The target is TssJ from Photobacterium, a lipoprotein of the type VI secretion system, and the binder is a 113-residue nanobody. Nothing here was tested at the bench: structures and binding outcomes alike were computed.

Target sequence: MKRRPFINRGALIYSAIGVISSLLLGCSSNDNTAFVPAMDISVNLAASEDINTFDDGQSRPVIIRLYQLVDTGNFQKSDFITLYESDKSVLADSLVDSTTVAPVIPGEQRTFQLEIQQQAKFIAVLAEFADYESAAPKAYTAIVEEPEDYPLIIRITSNKVEISQPVEDAWWNVF

Starting nanobody: QVQLVESGGGLVQPGRSLRLSCAASGYTSTKLRMAWYRQAPGKQRELVASISGRGRTKYADSVKGRFTISRDNGKNTVYLQMNSLKPEDTAVYYCNVVGLDYWGQGTQVTVSS

A model of the two together, with the target as the first chain:
């Protein structure tokens, strides 16, 4: 029987529930885990002098889109034009966040920070190459454990983009 | 450009100690892992130890208990204390910001009687 101080006002149960609800909101159903600080990772981007050429042989600036994904299925099967024109609808539920990088000029090296969302498992990149039919404009990499410790590396050479997040043991095998 | 300068190597007898230092300059971040690698003649470069910006360490099995990695973020310097040195530790030692393709000249460690 609810007998509160006189009647109450449900305050007894509300007080207990208020405390419990705060705990429940903080502990169980509250997406306040999304308020855990997002991780910033360092991105190192390097472009060669010959990027984004087409029929005249001249290199050009290229725009890069970064996608944070829970899985890569939709990204992998979509062609350049489909992503270029309709990326949000095509990536659909796989898309956690997207960022457009300021145009990258030939020969540039750039370092910037990227805020990684809690649900993201992959970073994908789309480079808006003019010669997209013969380019390699798409790449992706898995986000490593402890992603703040390791830089994300983006390389643009000719009409190809690559992305990786190297860890201690994976990259020494290149020799 | 990042520059990495290793120092502290030398010729020592088995069982002795050396302390390596690595000064980093140019682009650096106190968050990123730094590591010591080594390469003996005719062998692949291998991880010796790494340390995160917060001080969490990893060691190759061959050096656990003998080597200690540490860092001083205020000086952008990483250290490798090498105790109980063995002839198998003979190599050129390199420091690196993990994942970035910048390498110094390294410092030679030779353990021989």
């Amino acid at each position: 029987m609810k007998r509160r101080p006189f009647i109450n006002r449900g305050a007894l149960i509300y007080s207990a529930i208020g405390v419990i609800s705060s705990l429940l909101l903080g502990c169980s159903s509250n997406d306040n885990t999304a308020f855990v600080p997002a991780m910033d990772i360092s991105v190192n981007l390097a472009a060669s002098e010959d990027i984004n050429t087409f029929d005249d042989g001249q290199s050009r600036p290229v725009i890069i889109r970064l996608y944070q994904l829970v899985d890569t299925g939709n990204f992998q099967k979509s062609d350049f034009i489909t992503l270029y024109e309709s990326d949000k609808s095509v990536l659909a539920d796989s898309l956690v966040d997207s960022t457009t990088v300021a145009p990258v000029i030939p020969g540039e090296q750039r370092t910037f920070q990227l805020e990684i969302q809690q649900q993201a498992k992959f970073i994908a990149v789309l480079a808006e190459f003019a010669d997209y039919e013969s380019a390699a404009p798409k790449a992706y990499t898995a986000i490593v454990e402890e992603p703040e410790d390791y830089p994300l590396i983006i390389r643009i050479t000719s009409n190809k983009v690559e992305i990786s997040q190297p860890v201690e043991d994976a990259w020494w095998n290149v020799f | 450009q990042v520059q990495l300068v290793e120092s502290g190597g030398g010729l020592v007898q088995p069982g002795r100690s050396l302390r390596l230092s690595c000064a980093a300059s140019g682009y650096t971040s106190t968050k990123l892992r730094m590591a010591w690698y080594r390469q003996a003649p005719g062998k692949q470069r291998e991880l010796v130890a790494s340390i995160s910006g917060r001080g969490r360490t990893k060691y190759a099995d061959s050096v656990k208990g003998r080597f200690t990695i540490s860092r001083d973020n205020g000086k952008n310097t990483v250290y490798l204390q090498m105790n109980s040195l063995k002839p198998e530790d003979t190599a050129v030692y390199y420091c690196n910001v993990v994942g970035l393709d910048y390498w110094g000249q390294g410092t030679q460690v030779t353990v021989s009687s």

Numbering is sequential along each chain rather than by an antibody scheme. The starting site combined an acidic patch on the target (E146, E148, D149, E168) with hydrophobic surface from Y150, P151, V167, W171 and W172, and reached S42 on a strand.

### Step 1: Y27W and R33K

Per the model, Y27W with R33K, both in CDR1, probably boosted affinity. Y27 had hydrogen-bonded to target S42, while the larger tryptophan lay against S42 and P151. K33 gave up arginine's salt bridges to target E146 and D149, kept the one to E168 and the backbone hydrogen bond to D149, and added a hydrogen bond to Y150.

The pose also shifted, with binder K31 gaining a salt bridge to target E148 and binder S50 leaving E168, so neither mutation could be credited alone. Both were carried forward.

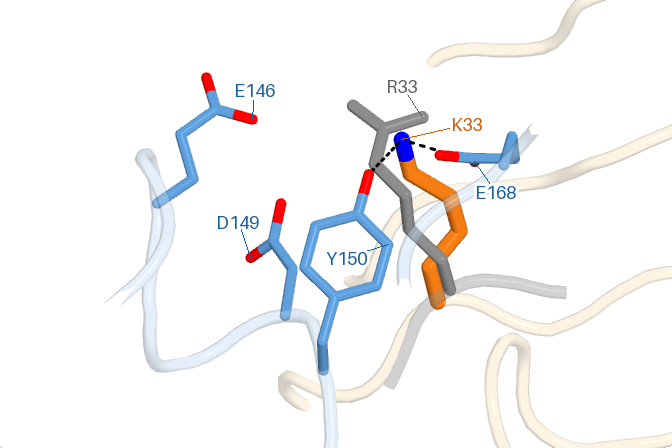
R33K beside target E146, D149, Y150 and E168, with the old side chain gray, the new one orange and target residues blue. These views use one predicted model apiece and draw its polar contacts as dashes; only those that persist from model to model count as bonds in the text.

### Step 2: G26Q and K31N

Carrying G26Q and K31N in CDR1, the nanobody was predicted to bind far more weakly than the best design so far. It could not be placed reliably on the target. G26 had only grazed target T111, while K31 had paired with E148. Neutral asparagine cannot form that salt bridge, and glutamine may have restricted a loop that needed glycine's flexibility.

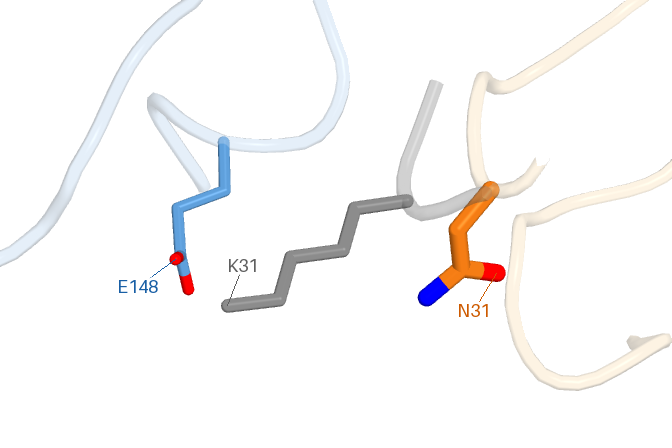
K31N near target E148, overlaid on the earlier pose.

### Step 3: L100I and Y102F

When L100I and Y102F went into CDR3, predicted affinity fell sharply. No trustworthy pose emerged. L100 had rested against target N44, and Y102 had merely brushed N44, Q109 and R155. Moving a side-chain branch and removing a hydroxyl are small changes, and these contacts did not explain so large a drop.

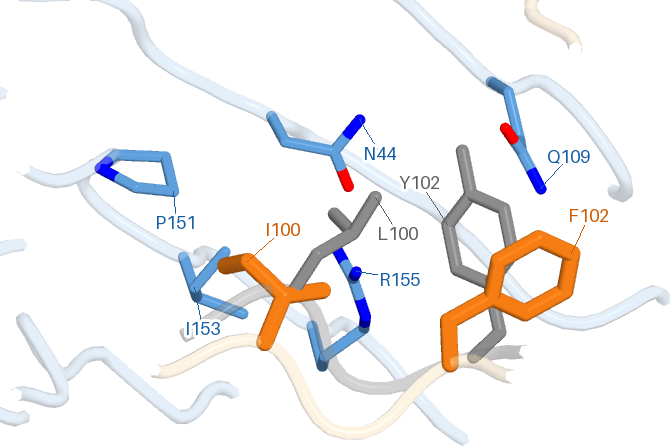
L100I and Y102F near target N44, Q109 and R155, overlaid on the earlier pose.

### Step 4: W27Y and L32F

W27Y with L32F was a large predicted loss for binding, and left the pose uncertain. These CDR1 residues had shared target S42 and P151, with L32 also touching Y150. The starting design had accommodated tyrosine at 27, so I would suspect crowding by the rigid phenylalanine, on top of losing tryptophan's broad surface.

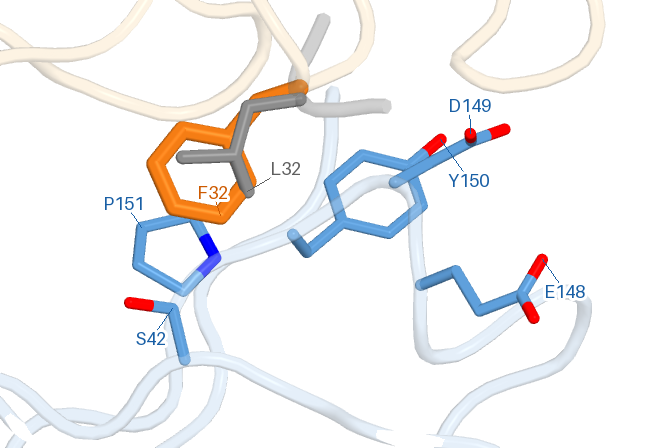
L32F beside target S42, Y150 and P151.

### Step 5: K31E and S50Y

The model suggested that K31E with S50Y greatly lowered affinity. It found no convincing placement. K31E put a negative charge where lysine had paired with target E148, inviting repulsion. In CDR2, little S50 had nestled against target W172 and hydrogen-bonded to it, and tyrosine may not have fitted there.

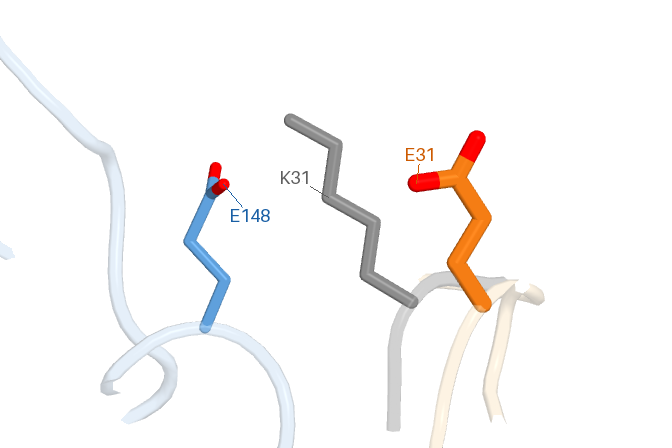
K31E near target E148, overlaid on the earlier pose.

### Step 6: K58R and Y102L

With K58R and Y102L, the nanobody was probably a much weaker binder, according to the model. Its position on the target was unresolved. K58 in CDR2 had lain along target W172 and hydrogen-bonded to the backbone of N173, a geometry that arginine's broad tip might not reproduce. Y102 had made only glancing contacts, though its ring may have supported CDR3.

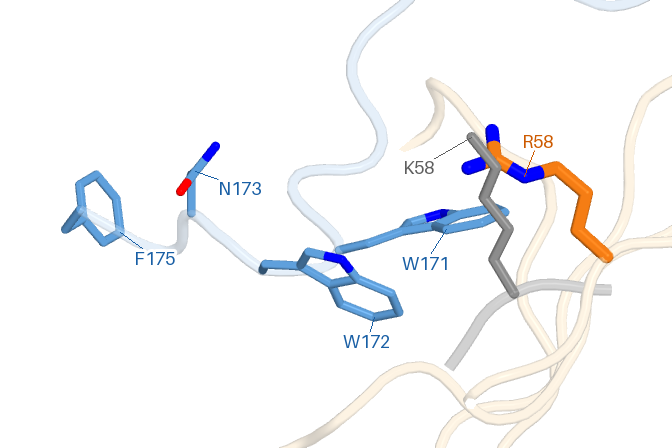
K58R beside target W172 and N173.

### Step 7: V98A and G99F

Putting V98A and G99F into CDR3 made computed affinity drop steeply. V98 had sat against target Y150 and E168, and G99 had skimmed I153 and P166. In the variant, F99 took over Y150 and E168 and reached V167, while A98 touched P151.

The pose shifted, and binder W27 and K31 lost their packing against target S42 and E148. The new ring apparently found its place at the expense of CDR1. The best design so far remained the one from step 1.

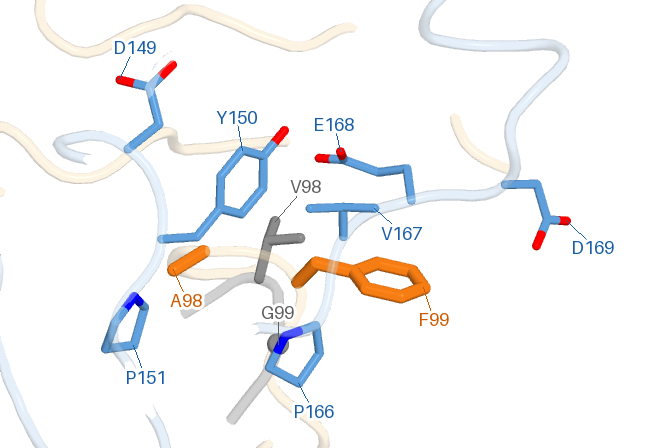
V98A and G99F beside target Y150, P151, V167 and E168.

### Step 8: L32M and D101E

L32M with D101E was a major loss for modelled binding. There was no dependable pose to inspect. L32 had fitted against target S42, Y150 and P151, and D101 in CDR3 had formed a salt bridge with R155. Both replacements preserved the general chemistry but were longer and more flexible, which suggests that shape mattered at one or both positions.

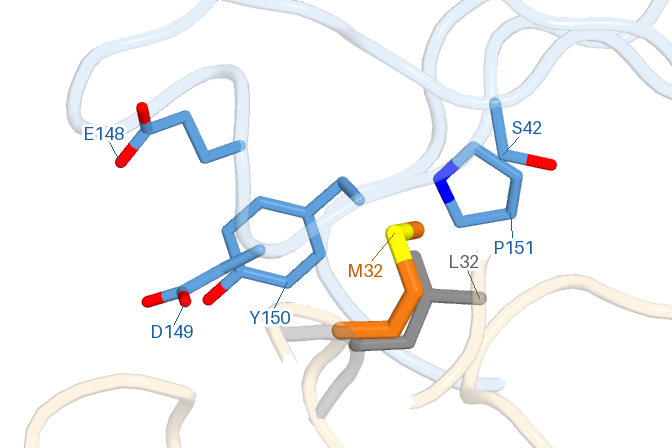
L32M beside target S42, Y150 and P151.

### Step 9: G99K and D101N

Per the model, G99K with D101N probably cut affinity severely. The complex could not be modelled with confidence. Asparagine removed the charge that had paired with target R155, and lysine added bulk and charge where glycine had sat by the nonpolar I153 and P166. Either could have been responsible.

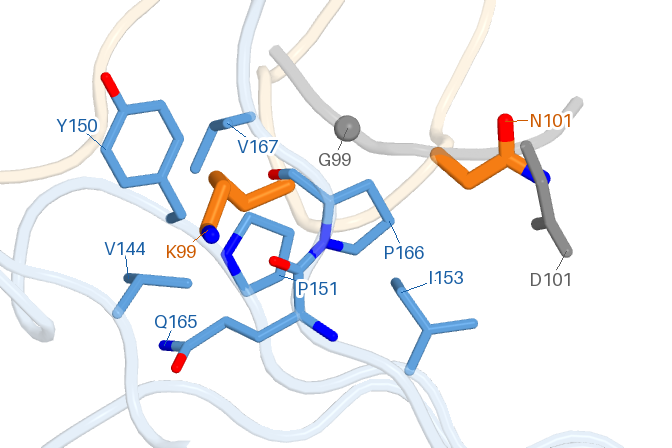
G99K and D101N near target I153 and P166, overlaid on the earlier pose.

### Step 10: R54K and V98I

Carrying R54K and V98I, the nanobody was predicted to be a stronger binder than the best design so far. Position 54 in CDR2 made no lasting target contact as either residue. I98 kept valine's contacts with target Y150 and E168 and extended to V167, while binder Q1 lost touch with target Q109.

Isoleucine's extra carbon filling a hydrophobic gap is the likelier explanation, although it was not tried alone. Both mutations were carried forward.

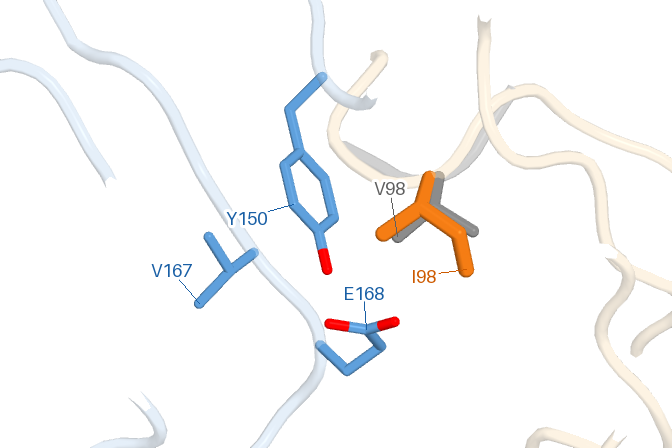
V98I beside target Y150, V167 and E168, with the old binder overlaid on the new pose.

### Step 11: T28H and S50E

Once T28H and S50E were in the binder, predicted affinity fell a long way. T28 in CDR1 had hydrogen-bonded to target Q113, and S50 to W172, but their replacements only grazed those partners. The backbone bond from binder G26 to target T111 also went, as did the contacts of L32 with P151 and I98 with V167. The short hydroxyl side chains seemed better matched to these spots.

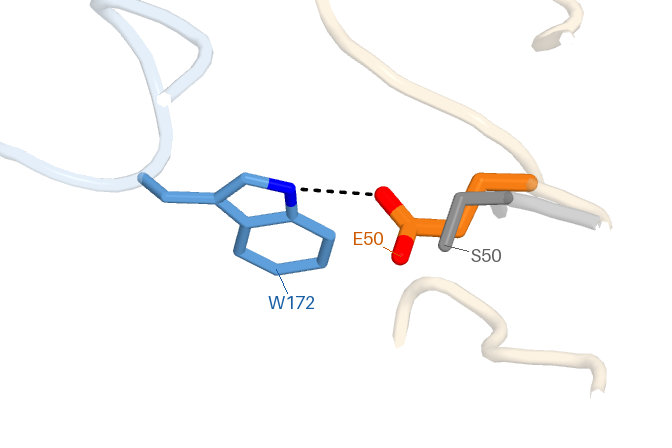
S50E beside target W172.

### Step 12: K31R and S50I

K31R with S50I was a heavy loss for predicted binding. Yet R31 kept the salt bridge to target E148 and added one to D149, and I50 touched both E168 and W172. Serine's hydrogen bond to W172 disappeared, which may have mattered, but the contacts did not fully account for the result.

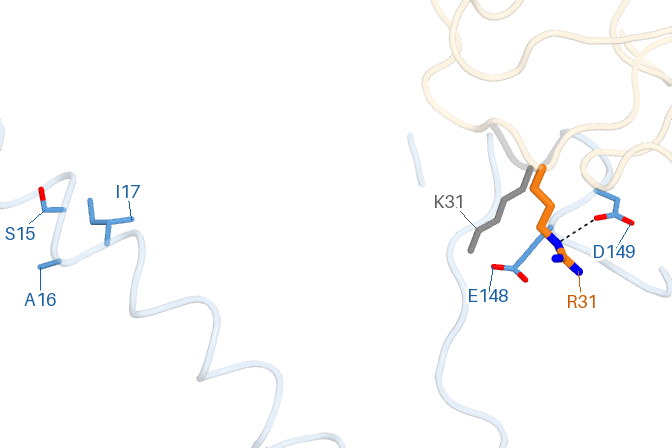
K31R beside target E148 and D149.

### Step 13: K31H and K33Y

By the model's estimate, K31H with K33Y lowered affinity substantially. H31 had no persistent contact in place of the salt bridge to target E148. Y33 lay against D149, Y150 and P151, but traded the salt bridge to E168 for a hydrogen bond and lost the backbone bond to D149.

The pose moved, taking binder W27 off target S42 and N44. New salt bridges from binder K54 to E148 and K58 to D169 apparently did not compensate.

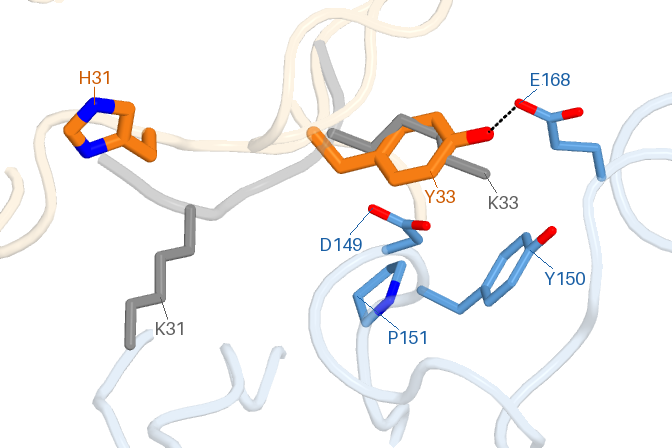
K33Y and K31H near target D149, Y150, P151 and E168, with the old binder overlaid on the new pose.

### Step 14: W27V and K31N

With W27V and K31N, the nanobody was expected to be a far weaker binder. No credible pose was found. W27 had spanned target S42, N44, T111 and P151, more surface than valine could plausibly cover, and asparagine again removed the charge facing E148.

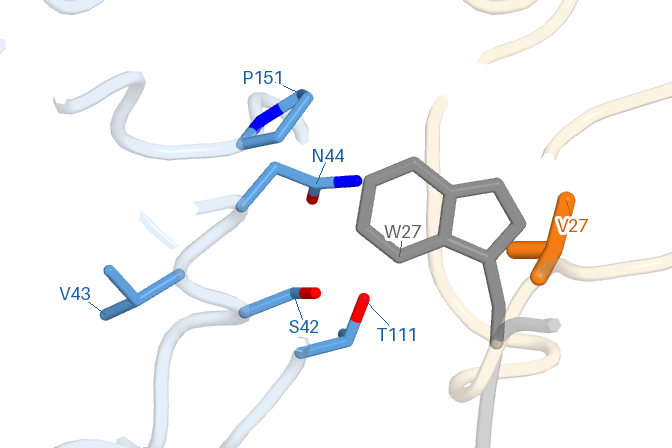
W27V beside target S42, N44, T111 and P151.

### Step 15: G26K and K33N

Introducing G26K and K33N sent computed affinity down sharply. The binding geometry was left undetermined. G26 had made a backbone hydrogen bond to target T111, which a side chain might disturb. K33 had engaged D149, Y150 and E168, and asparagine lacks both its reach and its charge.

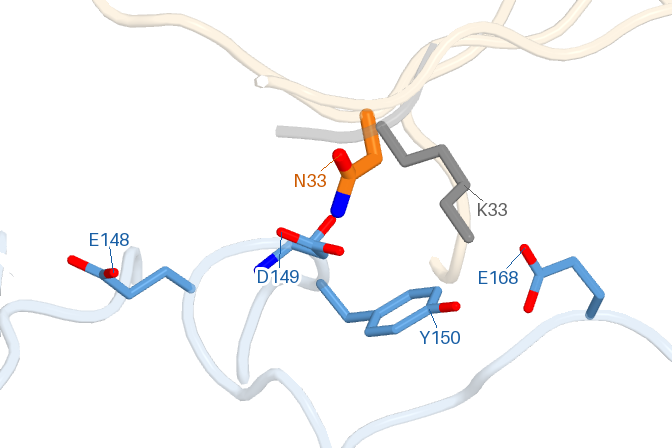
K33N near target D149, Y150 and E168, overlaid on the earlier pose.

### The final design and what the target wants

The best design overall came from step 10 and carried Y27W, R33K, R54K and V98I. It was predicted to bind far better than the start, with a confidently modelled interface.

Final nanobody: QVQLVESGGGLVQPGRSLRLSCAASGWTSTKLKMAWYRQAPGKQRELVASISGKGRTKYADSVKGRFTISRDNGKNTVYLQMNSLKPEDTAVYYCNVIGLDYWGQGTQVTVSS

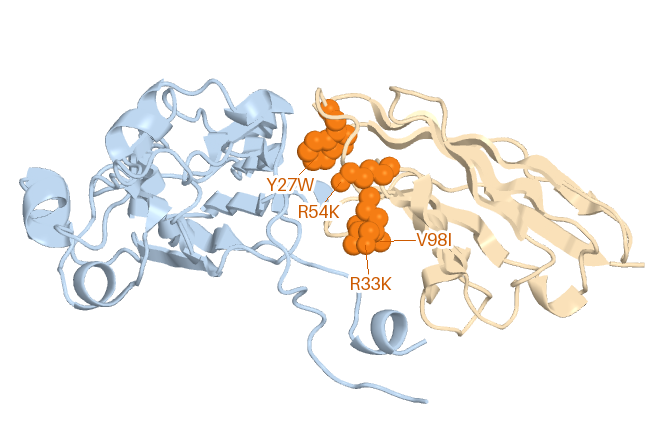
The final complex, with the target pale blue, the binder pale orange and side chains that differ from the start as orange spheres.

Mutations always came in pairs, so preferences at single positions are inferences. The predictions favor a closely fitted hydrophobic core: a broad aromatic at binder position 27 across target S42, N44, T111 and P151, leucine at 32 against Y150 and P151, and isoleucine at 98 reaching V167.

Around that core, they favor matched charges, with binder K31 facing target E148, K33 facing E168 and D101 facing R155. Binder T28 and S50 supply short hydrogen-bonding side chains for target Q113 and W172, while K58 lies along W172 and L100 against N44.

They disfavor removing those charges, enlarging S50, or replacing the glycines at 26 and 99. Even conservative swaps such as K31R, L32M and D101E belonged to pairs with large predicted losses, so neither similar chemistry nor an extra salt bridge guaranteed a better design.